# Reading an antibody interface with a GIY-YIG nuclease family protein

The target is a GIY-YIG nuclease family protein from Alphaproteobacteria, possibly a single domain of it. The site spans a helical face, neighboring strands and adjoining loops, and the binder is an antibody Fv. Every structure and binding outcome here comes from computation rather than experiment.

Target sequence: MDRQERKAAVAAYKERKPAWGVYAIICAATGEAWVGSSLRVDTQKNRIWFELGLGKSPHAALQAAWNQHGGSVFRFEELERLREDFPELERDDELKKRQALWQSRLQASAV

Starting design: VH: QVQLQESGPGLVEPSGTLSLTCAVSGGSDSGVYRFTWVRQTPGTGLEWIGEITYLGKTNYNPSLKSRVTISVDKSKNQFSLKLSSVIAADTAAYYCARGKLTELLIDYWGQGTLVTVSS VL: DIQMTQSPSSLSASVGDRVSITCRASQNELIYVNWYQQKPGKAPKLLINAKGNLQSGVPSRVSGSGSGTDFTLTISSLQSEDFATYYCQQVYGTSITFGQGTKVEIK

A model of the two together, with the target as the first chain:
């Protein structure tokens, strides 16, 4: 990446909107699901898929399912986002609350 | 294109068990869906009965929970409803339906089947 | 458990009218509301999901709004094909409930 491309990338990063949200990982072959939250739900998949592909997920059950069924049958789904103007001081508690509700709906494990 | 078709007896005696099967054809990736039973009367409108995932995980309407069992047979691509101890108020059109796990909505419906609880 | 109160139960309107149907939930947070249309002899059809997105084939005159406990379906210029019964559906945790329905009759 040349110098101008780096400057543009830094500027775009500084101006990007919040992406605080809850997501699911689903094994389409079995229906097993995992639910987590992220401060960057729009890019969270990249890190998770990279870790799973290396066999280095911190979540043993998810890693085992990935190894057994293959990565091609796994889906990453954004479940919801907090509104753009959501108060930052309340963010972490609200994400925990919404993650717990989605875990209950899907009867899913936490990640 | 997915199709959902209800089948089962249209007449059930009071205190008996209503038993319906939904056959799912033409779809793929069944693990990303939930499968649902909904019933309808002119007087009460639509009433969600419950749902099941391909992993066999269920959620039931609390008002019906003590009488309802939903199950899935993955080898036949079918799911079923049993409602025990039926009464006249259980007379309704019964729909099987489907929605994505992550959207918690119902995007495909069967055509429905009438079940009458006769005295 | 969470209950939806849908109003009105029925309405009559002319082609071109703006109509609104409301749903009110009995509890005040984290409620997801979807809207369905049902024509006589047919299964319900999803119109708008909880994010306000129209389903494929649903005209732009149909819209949904609301948050908290109050949700509204609006048809901005009623057409003859909009004669139907409309249902809201909420989702909160594992609780799923339909509103009582609103029958829209075209004069």
């Amino acid at each position: 990446m040349d110098r101008q491309e780096r400057k543009a990338a830094v500027a775009a990063y500084k101006e990007r909107k919040p992406a605080w949200g809850v997501y699911a990982i689903i094994c389409a072959a079995t229906g097993e699901a995992w639910v987590g939250s992220s401060l960057r739900v729009d890019t969270q998949k990249n890190r998770i898929w990279f870790e799973l592909g290396l066999g280095k997920s911190p979540h043993a059950a998810l890693q085992a399912a990935w190894n057994q069924h293959g990565g091609s049958v796994f889906r990453f789904e954004e479940l919801e986002r907090l509104r753009e103007d959501f108060p930052e001081l309340e963010r972490d508690d609200e994400l925990k609350k919404r993650q717990a509700l989605w875990q209950s709906r899907l009867q899913a494990s936490a990640v | 294109q997915v199709q959902l078709q209800e089948s089962g007896p249209g007449l059930v005696e009071p205190s008996g068990t209503l038993s319906l099967t939904c056959a799912v054809s033409g779809g793929s990736d069944s693990g990303v869906y939930r499968f649902t039973w909904v019933r309808q009367t002119p007087g009460t409108g639509l009433e969600w009965i419950g749902e099941i995932t391909y992993l066999g995980k269920t959620n039931y309407n609390p008002s019906l929970k003590s009488r309802v069992t939903i199950s899935v047979d993955k080898s036949k691509n079918q799911f079923s409803l049993k409602l025990s101890s039926v009464i006249a108020a259980d007379t309704a059109a019964y729909y099987c339906a489907r929605g994505k796990l992550t959207e918690l909505l119902i995007d495909y419906w069967g055509q429905g089947t009438l079940v009458t609880v006769s005295s | 458990d969470i209950q939806m109160t849908q109003s009105p139960s029925s309405l009559s309107a002319s082609v071109g009218d703006r109509v609104s149907i409301t749903c009110r939930a009995s509890q005040n947070e984290l409620i997801y509301v979807n809207w369905y249309q049902q024509k006589p002899g047919k299964a319900p059809k999803l119109l708008i999901n909880a994010k306000g997105n129209l389903q494929s084939g649903v005209p732009s005159r149909v819209s949904g709004s609301g948050s908290g406990t109050d949700f509204t379906l609006t048809i901005s210029s009623l057409q003859s094909e909009d004669f139907a019964t409309y249902y809201c559906q909420q989702v909160y945790g594992t609780s799923i409930t339909f509103g009582q329905g609103t029958k829209v009759e075209i004069k």

The prefixes H: and L: mark the binder's heavy and light chains, and unprefixed residues belong to the target. Numbering is sequential along each chain and follows no antibody scheme.

At the start, CDR-H1 meets loop residue A28 and strand residue R75, while CDR-H2 reaches E32, R105 and Q107. CDR-H3 lies across the strands and helix, and the light chain mainly covers the helix. Each candidate is compared with its parent, the best design so far.

## 1. H:T102V and L:E29I

The predicted outcome of H:T102V with L:E29I is essentially no change in binding. In CDR-H3, valine rests against E77 and L79 as threonine does, so the hydroxyl seems dispensable. In CDR-L1, isoleucine gives up the salt bridge to K97, a loss perhaps offset by new CDR-L3 contacts with L101 and S104. The parent stays.

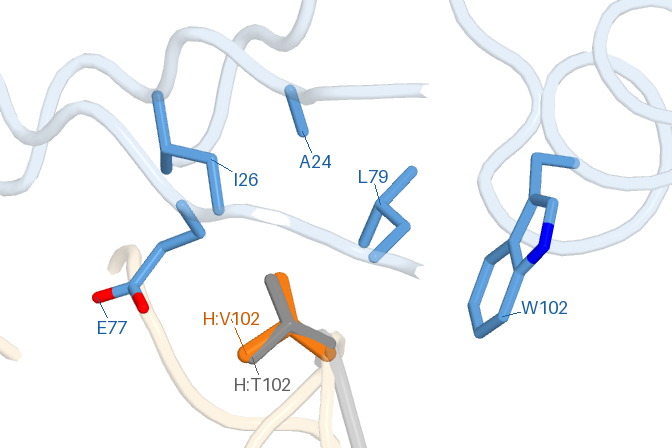
H:T102V near I26, E77 and L79, with the old side chain gray, the new one orange and target residues blue. Here and below, any dashes link polar atoms that lie close in one sampled model; the text follows the consensus of the predictions, so the two can differ.

## 2. H:E51R and L:Y92S

Introduced into this binder, H:E51R and L:Y92S are modelled as neutral for binding. The CDR-H2 glutamate only grazes R105, and its replacement finds no stable partner. In CDR-L3, neither tyrosine nor serine holds a contact. Both positions appear to contribute little in this parent, which is retained.

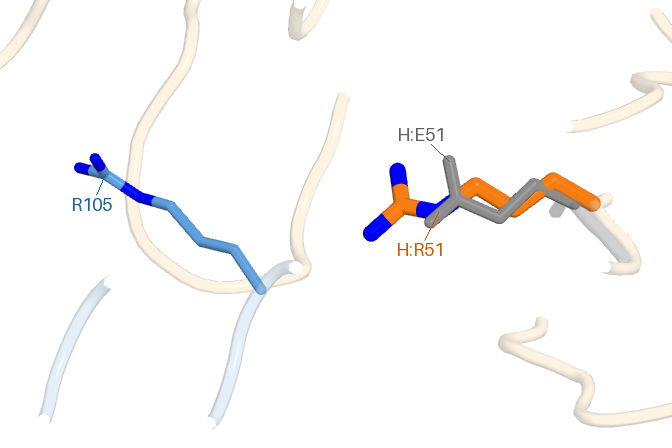
H:E51R with target residue R105.

## 3. H:G31L and H:L104Q

Introducing H:G31L and H:L104Q is expected to lower binding. The CDR-H1 glycine makes a backbone-to-backbone hydrogen bond with A28, whereas leucine merely brushes that loop, and neighboring H:V32 loses A28 too. In CDR-H3, glutamine keeps leucine's contact with W102 but drops R105. Either mutation could be responsible, and neither is kept.

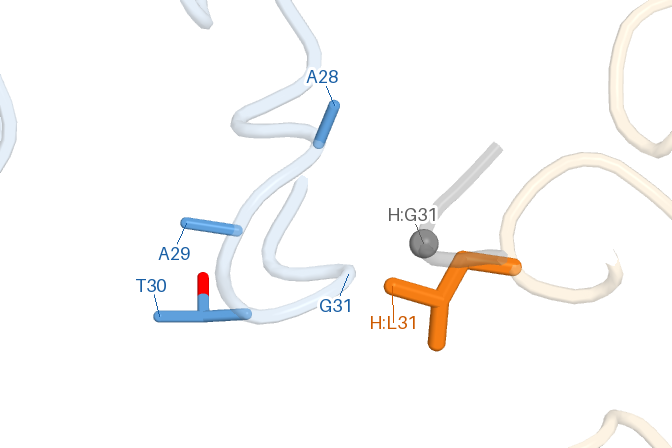
H:G31L beside the target's A28, A29, T30 and G31.

## 4. H:R34F and H:L101W

Against the target, the H:R34F and H:L101W variant is predicted to perform worse than the parent. In CDR-H3, leucine lies against I26 and L106, while tryptophan sits against R105 and L106. The CDR-H1 phenylalanine, like the arginine, only skims R105. Elsewhere, H:D29 loses its salt bridge to R75 and H:V32 trades A28 for I26. The aromatic bulk may disturb how these loops sit, and the pair is dropped.

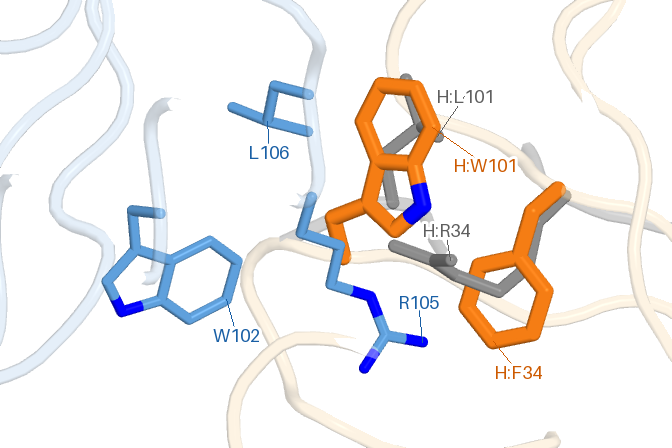
H:L101W and H:R34F near W102, R105 and L106, with the old binder laid onto the new pose.

## 5. L:L30Y and L:I96V

Given L:L30Y and L:I96V, the binder is predicted to bind better. The CDR-L1 tyrosine preserves leucine's packing against R98 and L101 and also reaches E94, with which it forms a hydrogen bond. Tyrosine suits such a helix: its ring can cover nonpolar carbons while its hydroxyl meets a carboxylate. L:V96 gains only a faint touch on R105, so the tyrosine is the likelier cause, though it is not tested alone. This candidate becomes the parent.

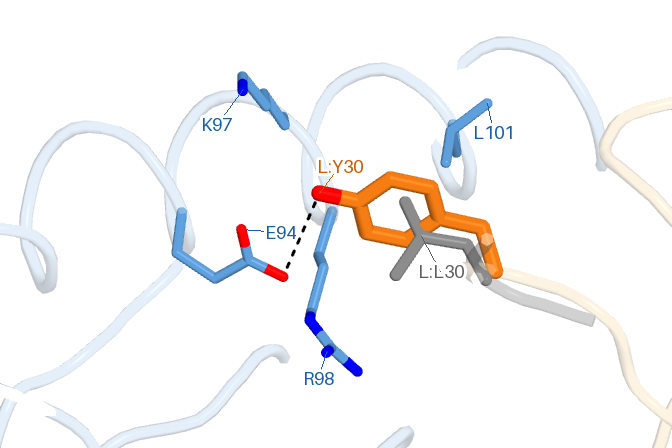
L:L30Y with E94, K97, R98 and L101.

## 6. H:G31T and H:R34D

The computed outcome of H:G31T with H:R34D is a large loss of binding. An acid looks attractive here, since H:R34 sits near the similarly charged R105, yet aspartate hardly engages it. Threonine loses glycine's backbone bond to A28, the binder shifts, and H:D29 and H:V32 let go of their partners. Removing a possible repulsion evidently does not compensate for unseating CDR-H1. The parent stands.

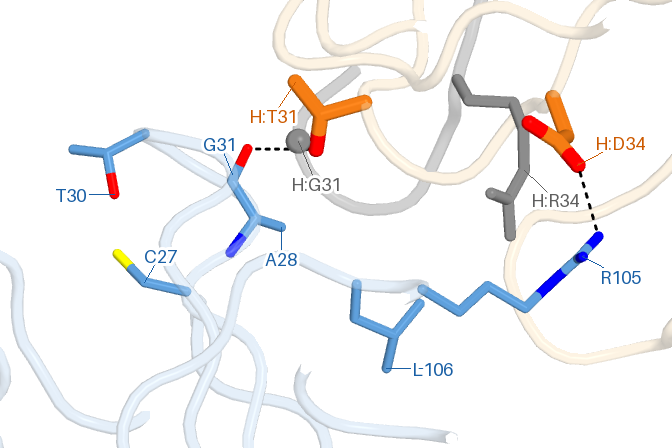
H:G31T and H:R34D with the target's A28, T30, R105 and L106.

## 7. H:V32A and L:Y32F

In this binder, H:V32A and L:Y32F are a neutral change for predicted binding. Alanine still reaches A28 from CDR-H1. In CDR-L1, phenylalanine gives up the hydrogen bond to E80 but lies against both E80 and W102, suggesting that the ring matters more than the hydroxyl. Neither mutation is carried forward.

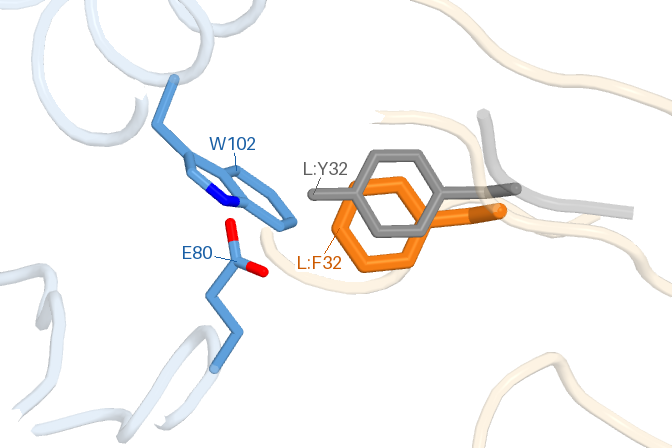
L:Y32F beside E80 and W102.

## 8. H:G31L and H:R34D

Introducing H:G31L and H:R34D is predicted to lower binding sharply. Leucine presses against the target's A28 and G31, but the backbone hydrogen bond is gone. The binder shifts, bringing L:Y30 onto R83 and F86 while H:D29 and H:V32 leave A28 and H:L55 leaves E32. The new contacts appear to be a poor exchange for the original seating, and the parent is unchanged.

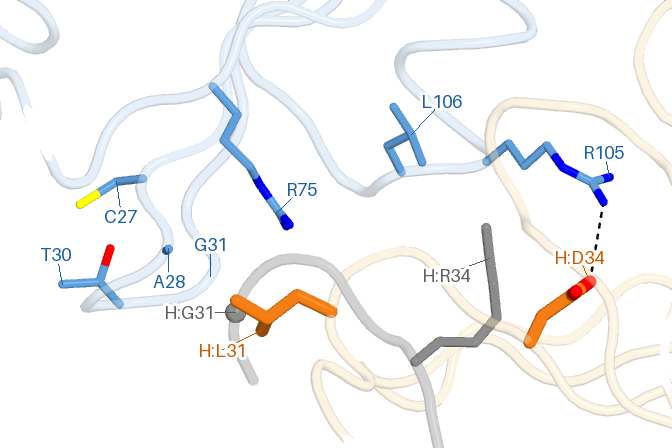
H:G31L and H:R34D with the target's A28, G31, R75 and R105.

## 9. H:G31P and H:T102L

The variant with H:G31P and H:T102L performs worse than the parent in the model. Proline contacts A29 and T30 but loses the bond to A28; it has no backbone NH and restricts the shapes a loop can take. H:D29 also loses A28 and R75. In CDR-H3, leucine keeps E77 and exchanges L79 for I26 and L106. The CDR-H1 damage echoes the other H:G31 replacements, making proline the stronger suspect. Both mutations are discarded.

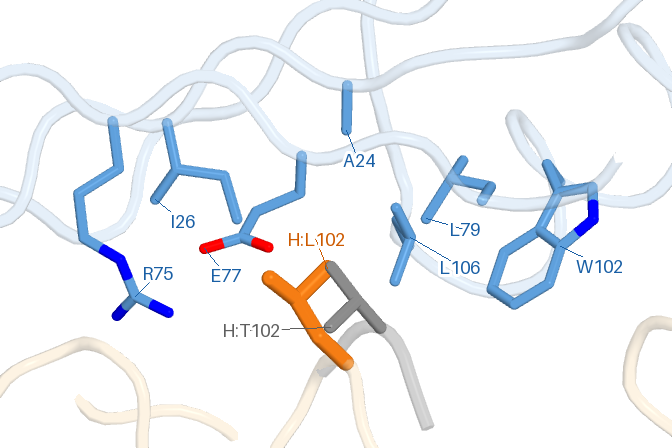
H:T102L among I26, E77, L79 and L106.

## 10. H:L101D and L:V96A

With H:L101D and L:V96A, the binder is expected to bind worse. Aspartate abandons leucine's hydrophobic partners, I26 and L106, and pairs with R75. The pose moves, H:D29 loses its own bridge to R75, and H:G31 loses its bond to A28. Since L:V96A removes only a marginal touch on R105, placing a charge at a nonpolar patch is the more plausible cause. The parent stays.

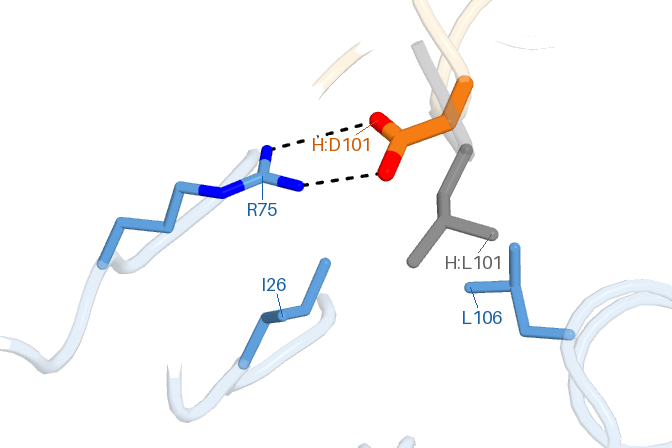
H:L101D with I26, R75 and L106.

## 11. H:R34E and L:G93K

The predicted outcome of H:R34E with L:G93K is a large loss in target engagement. Glutamate makes no lasting contact, even with nearby R105. In CDR-L3, lysine reaches L101, where glycine only grazes R105. CDR-H1 again loses its links to A28 and R75, this time with H:G31 still in place. That points to an acid at heavy position 34 as a liability, although the lysine may contribute. Neither is kept.

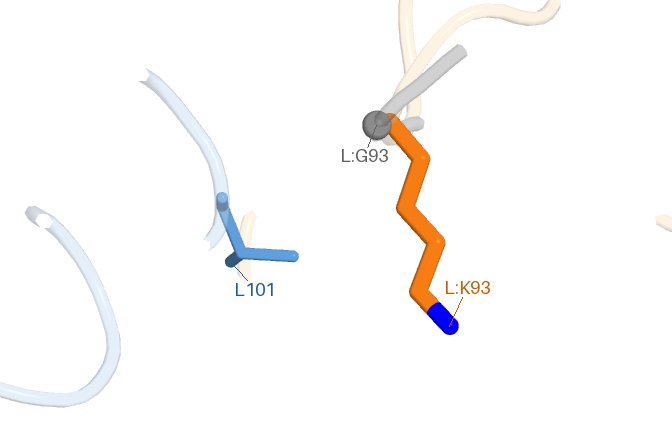
L:G93K beside the target's L101.

## 12. H:L105G and L:T94A

Introduced together, H:L105G and L:T94A are an improvement for modelled binding. Their own contacts do not explain it: the CDR-H3 position has no stable partner before or after, and the CDR-L3 position only skims S104 and R105.

Elsewhere, L:V91 gains R105, L:Y92 gains L101 and H:R34 bonds to the R105 backbone, while H:N59 loses its bond to Q107 and H:L101 leaves L106. The smaller residues may let the loops settle differently. This candidate is the new parent.

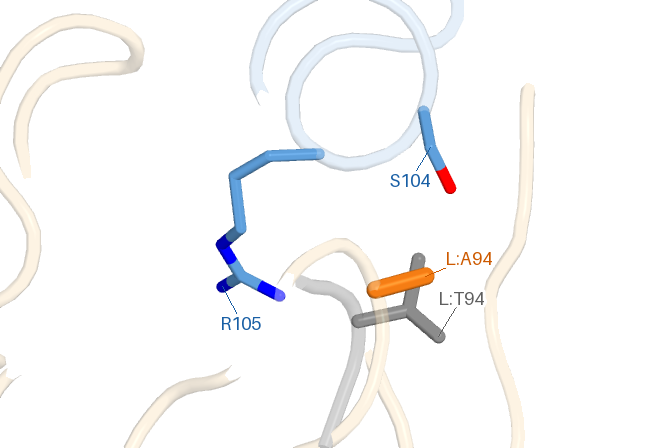
L:T94A near S104 and R105.

## 13. H:T102G and L:Y32F

Introducing H:T102G and L:Y32F is expected to leave binding intact. Glycine gives up most of threonine's contact with E77 and L79, and phenylalanine again swaps the E80 hydrogen bond for packing against W102. H:L101 regains L106 and L:K51 bonds to the E78 backbone, which may compensate. The parent is retained.

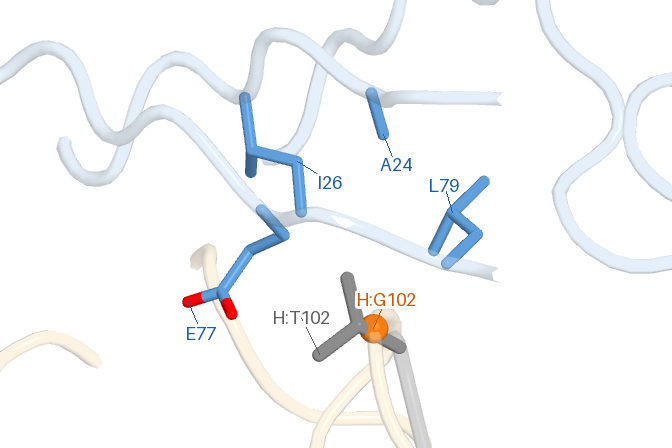
H:T102G with A24, I26, E77 and L79.

## 14. H:T53N and H:L55A

Against the target, the H:T53N and H:L55A variant is computed to perform better than the parent. Both mutations lie in CDR-H2. Asparagine hydrogen-bonds to the L106 backbone, where threonine has no stable contact. Alanine gives up leucine's contact with E32 but rests on the target's G31 and bonds backbone to backbone with T30, perhaps because a small side chain allows a closer approach.

The CDR-L3 backbone also gains bonds to S104 and R105, and H:N59 recovers its bond to Q107, although H:R34 loses its bond to R105. The mutations cannot be credited separately, and both pass into the new parent.

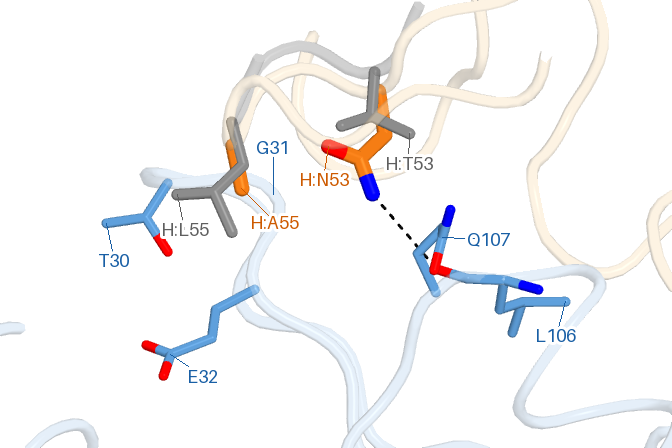
H:L55A and H:T53N with the target's T30, G31, E32 and L106.

## 15. H:R34L and H:T58N

Given H:R34L and H:T58N, the binder is predicted to bind much as before. Leucine removes the positive charge near R105 while scarcely touching it, so arginine seems replaceable here. The CDR-H2 bond to Q107 uses the binder's backbone and survives the change to asparagine. H:L101 gains L106 as L:G93 loses its bond to R105. The parent stands.

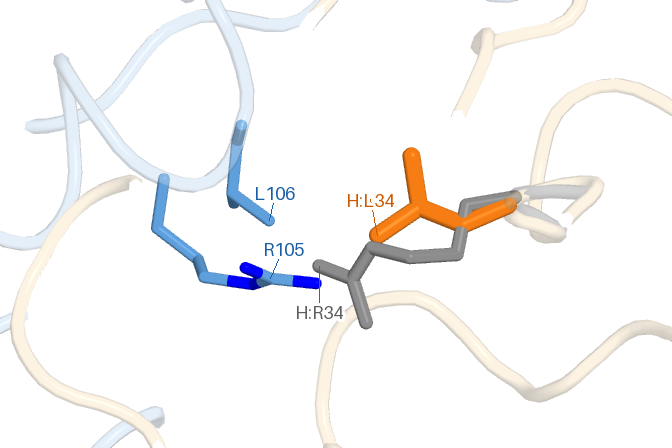
H:R34L near R105 and L106.

## 16. H:D29E and H:T58L

The modelled outcome of H:D29E with H:T58L is no appreciable change in binding. Glutamate keeps both the A28 contact and the R75 salt bridge, suggesting that either acid fits. Leucine preserves the backbone bond to Q107. H:N59 loses its bond to that residue, and L:A94 switches its bond from S104 to R105. Neither mutation is adopted.

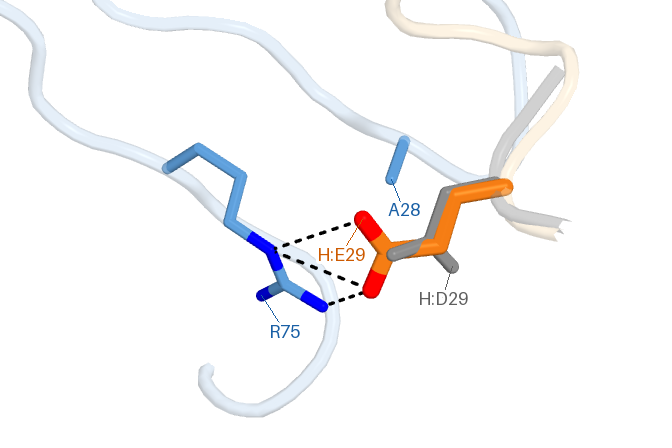
H:D29E with A28 and R75.

## 17. H:S30I and L:Y92F

Placed in this binder, H:S30I and L:Y92F are predicted to be neutral for binding. The CDR-H1 serine only brushes A28, and isoleucine has no stable partner. In CDR-L3, phenylalanine covers L101 as tyrosine does, so the hydroxyl appears unnecessary. H:K100 loses its salt bridge to E77 without an evident net cost. The parent stays.

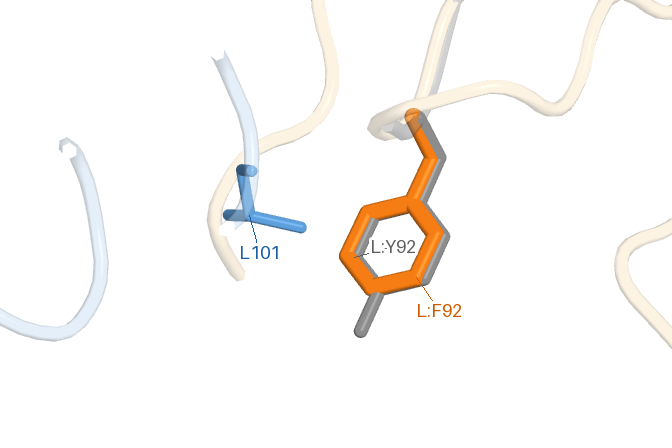
L:Y92F beside the target's L101.

## The final design

Candidate 14 is the overall best, carrying H:T53N, H:L55A, H:L105G, L:L30Y, L:T94A and L:I96V. It is predicted to bind far better than the starting design, and its interface is modelled with confidence.

Final sequence: VH: QVQLQESGPGLVEPSGTLSLTCAVSGGSDSGVYRFTWVRQTPGTGLEWIGEINYAGKTNYNPSLKSRVTISVDKSKNQFSLKLSSVIAADTAAYYCARGKLTELGIDYWGQGTLVTVSS VL: DIQMTQSPSSLSASVGDRVSITCRASQNEYIYVNWYQQKPGKAPKLLINAKGNLQSGVPSRVSGSGSGTDFTLTISSLQSEDFATYYCQQVYGASVTFGQGTKVEIK

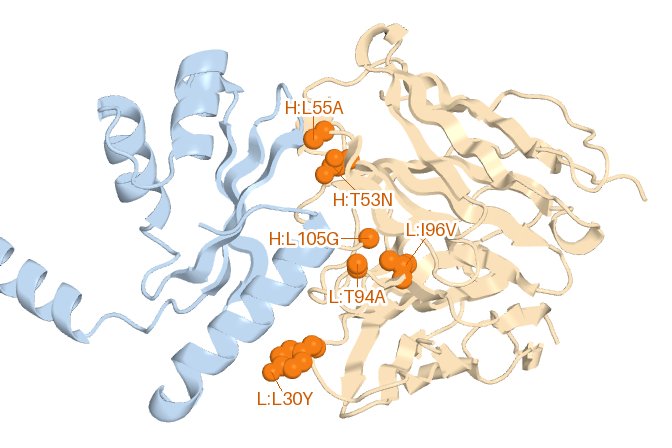
The whole final complex, with the target pale blue, the binder pale orange and side chains that differ from the start as orange spheres.

## What this target wants from a binder

Because the mutations come in pairs, preferences at single positions are inferences. At A28 and R75, the predictions favor an undisturbed CDR-H1, with glycine at heavy position 31 and either acid at 29. In CDR-H3, they favor keeping the nonpolar H:L101 against I26 and H:L104 against W102 and R105.

On the light chain, they favor aromatic rings: tyrosine at 30 to span the helix from E94 to L101, and tyrosine or phenylalanine at 32 and 92. Small residues at heavy positions 55 and 105 and light position 94 accompany predicted gains, as does H:N53. In that setting, CDR-H2 and CDR-L3 form hydrogen bonds, mostly involving backbone atoms, with T30 and the stretch from S104 to Q107. Heavy position 58 tolerates asparagine or leucine, and heavy position 102 valine or glycine.

The predictions argue against replacing H:G31, putting an acid or a bulky ring in place of H:L101, or making heavy position 34 acidic, however inviting R105 looks. Every candidate with weaker predicted binding loses some of the CDR-H1 contact with A28, so preserving that contact comes first.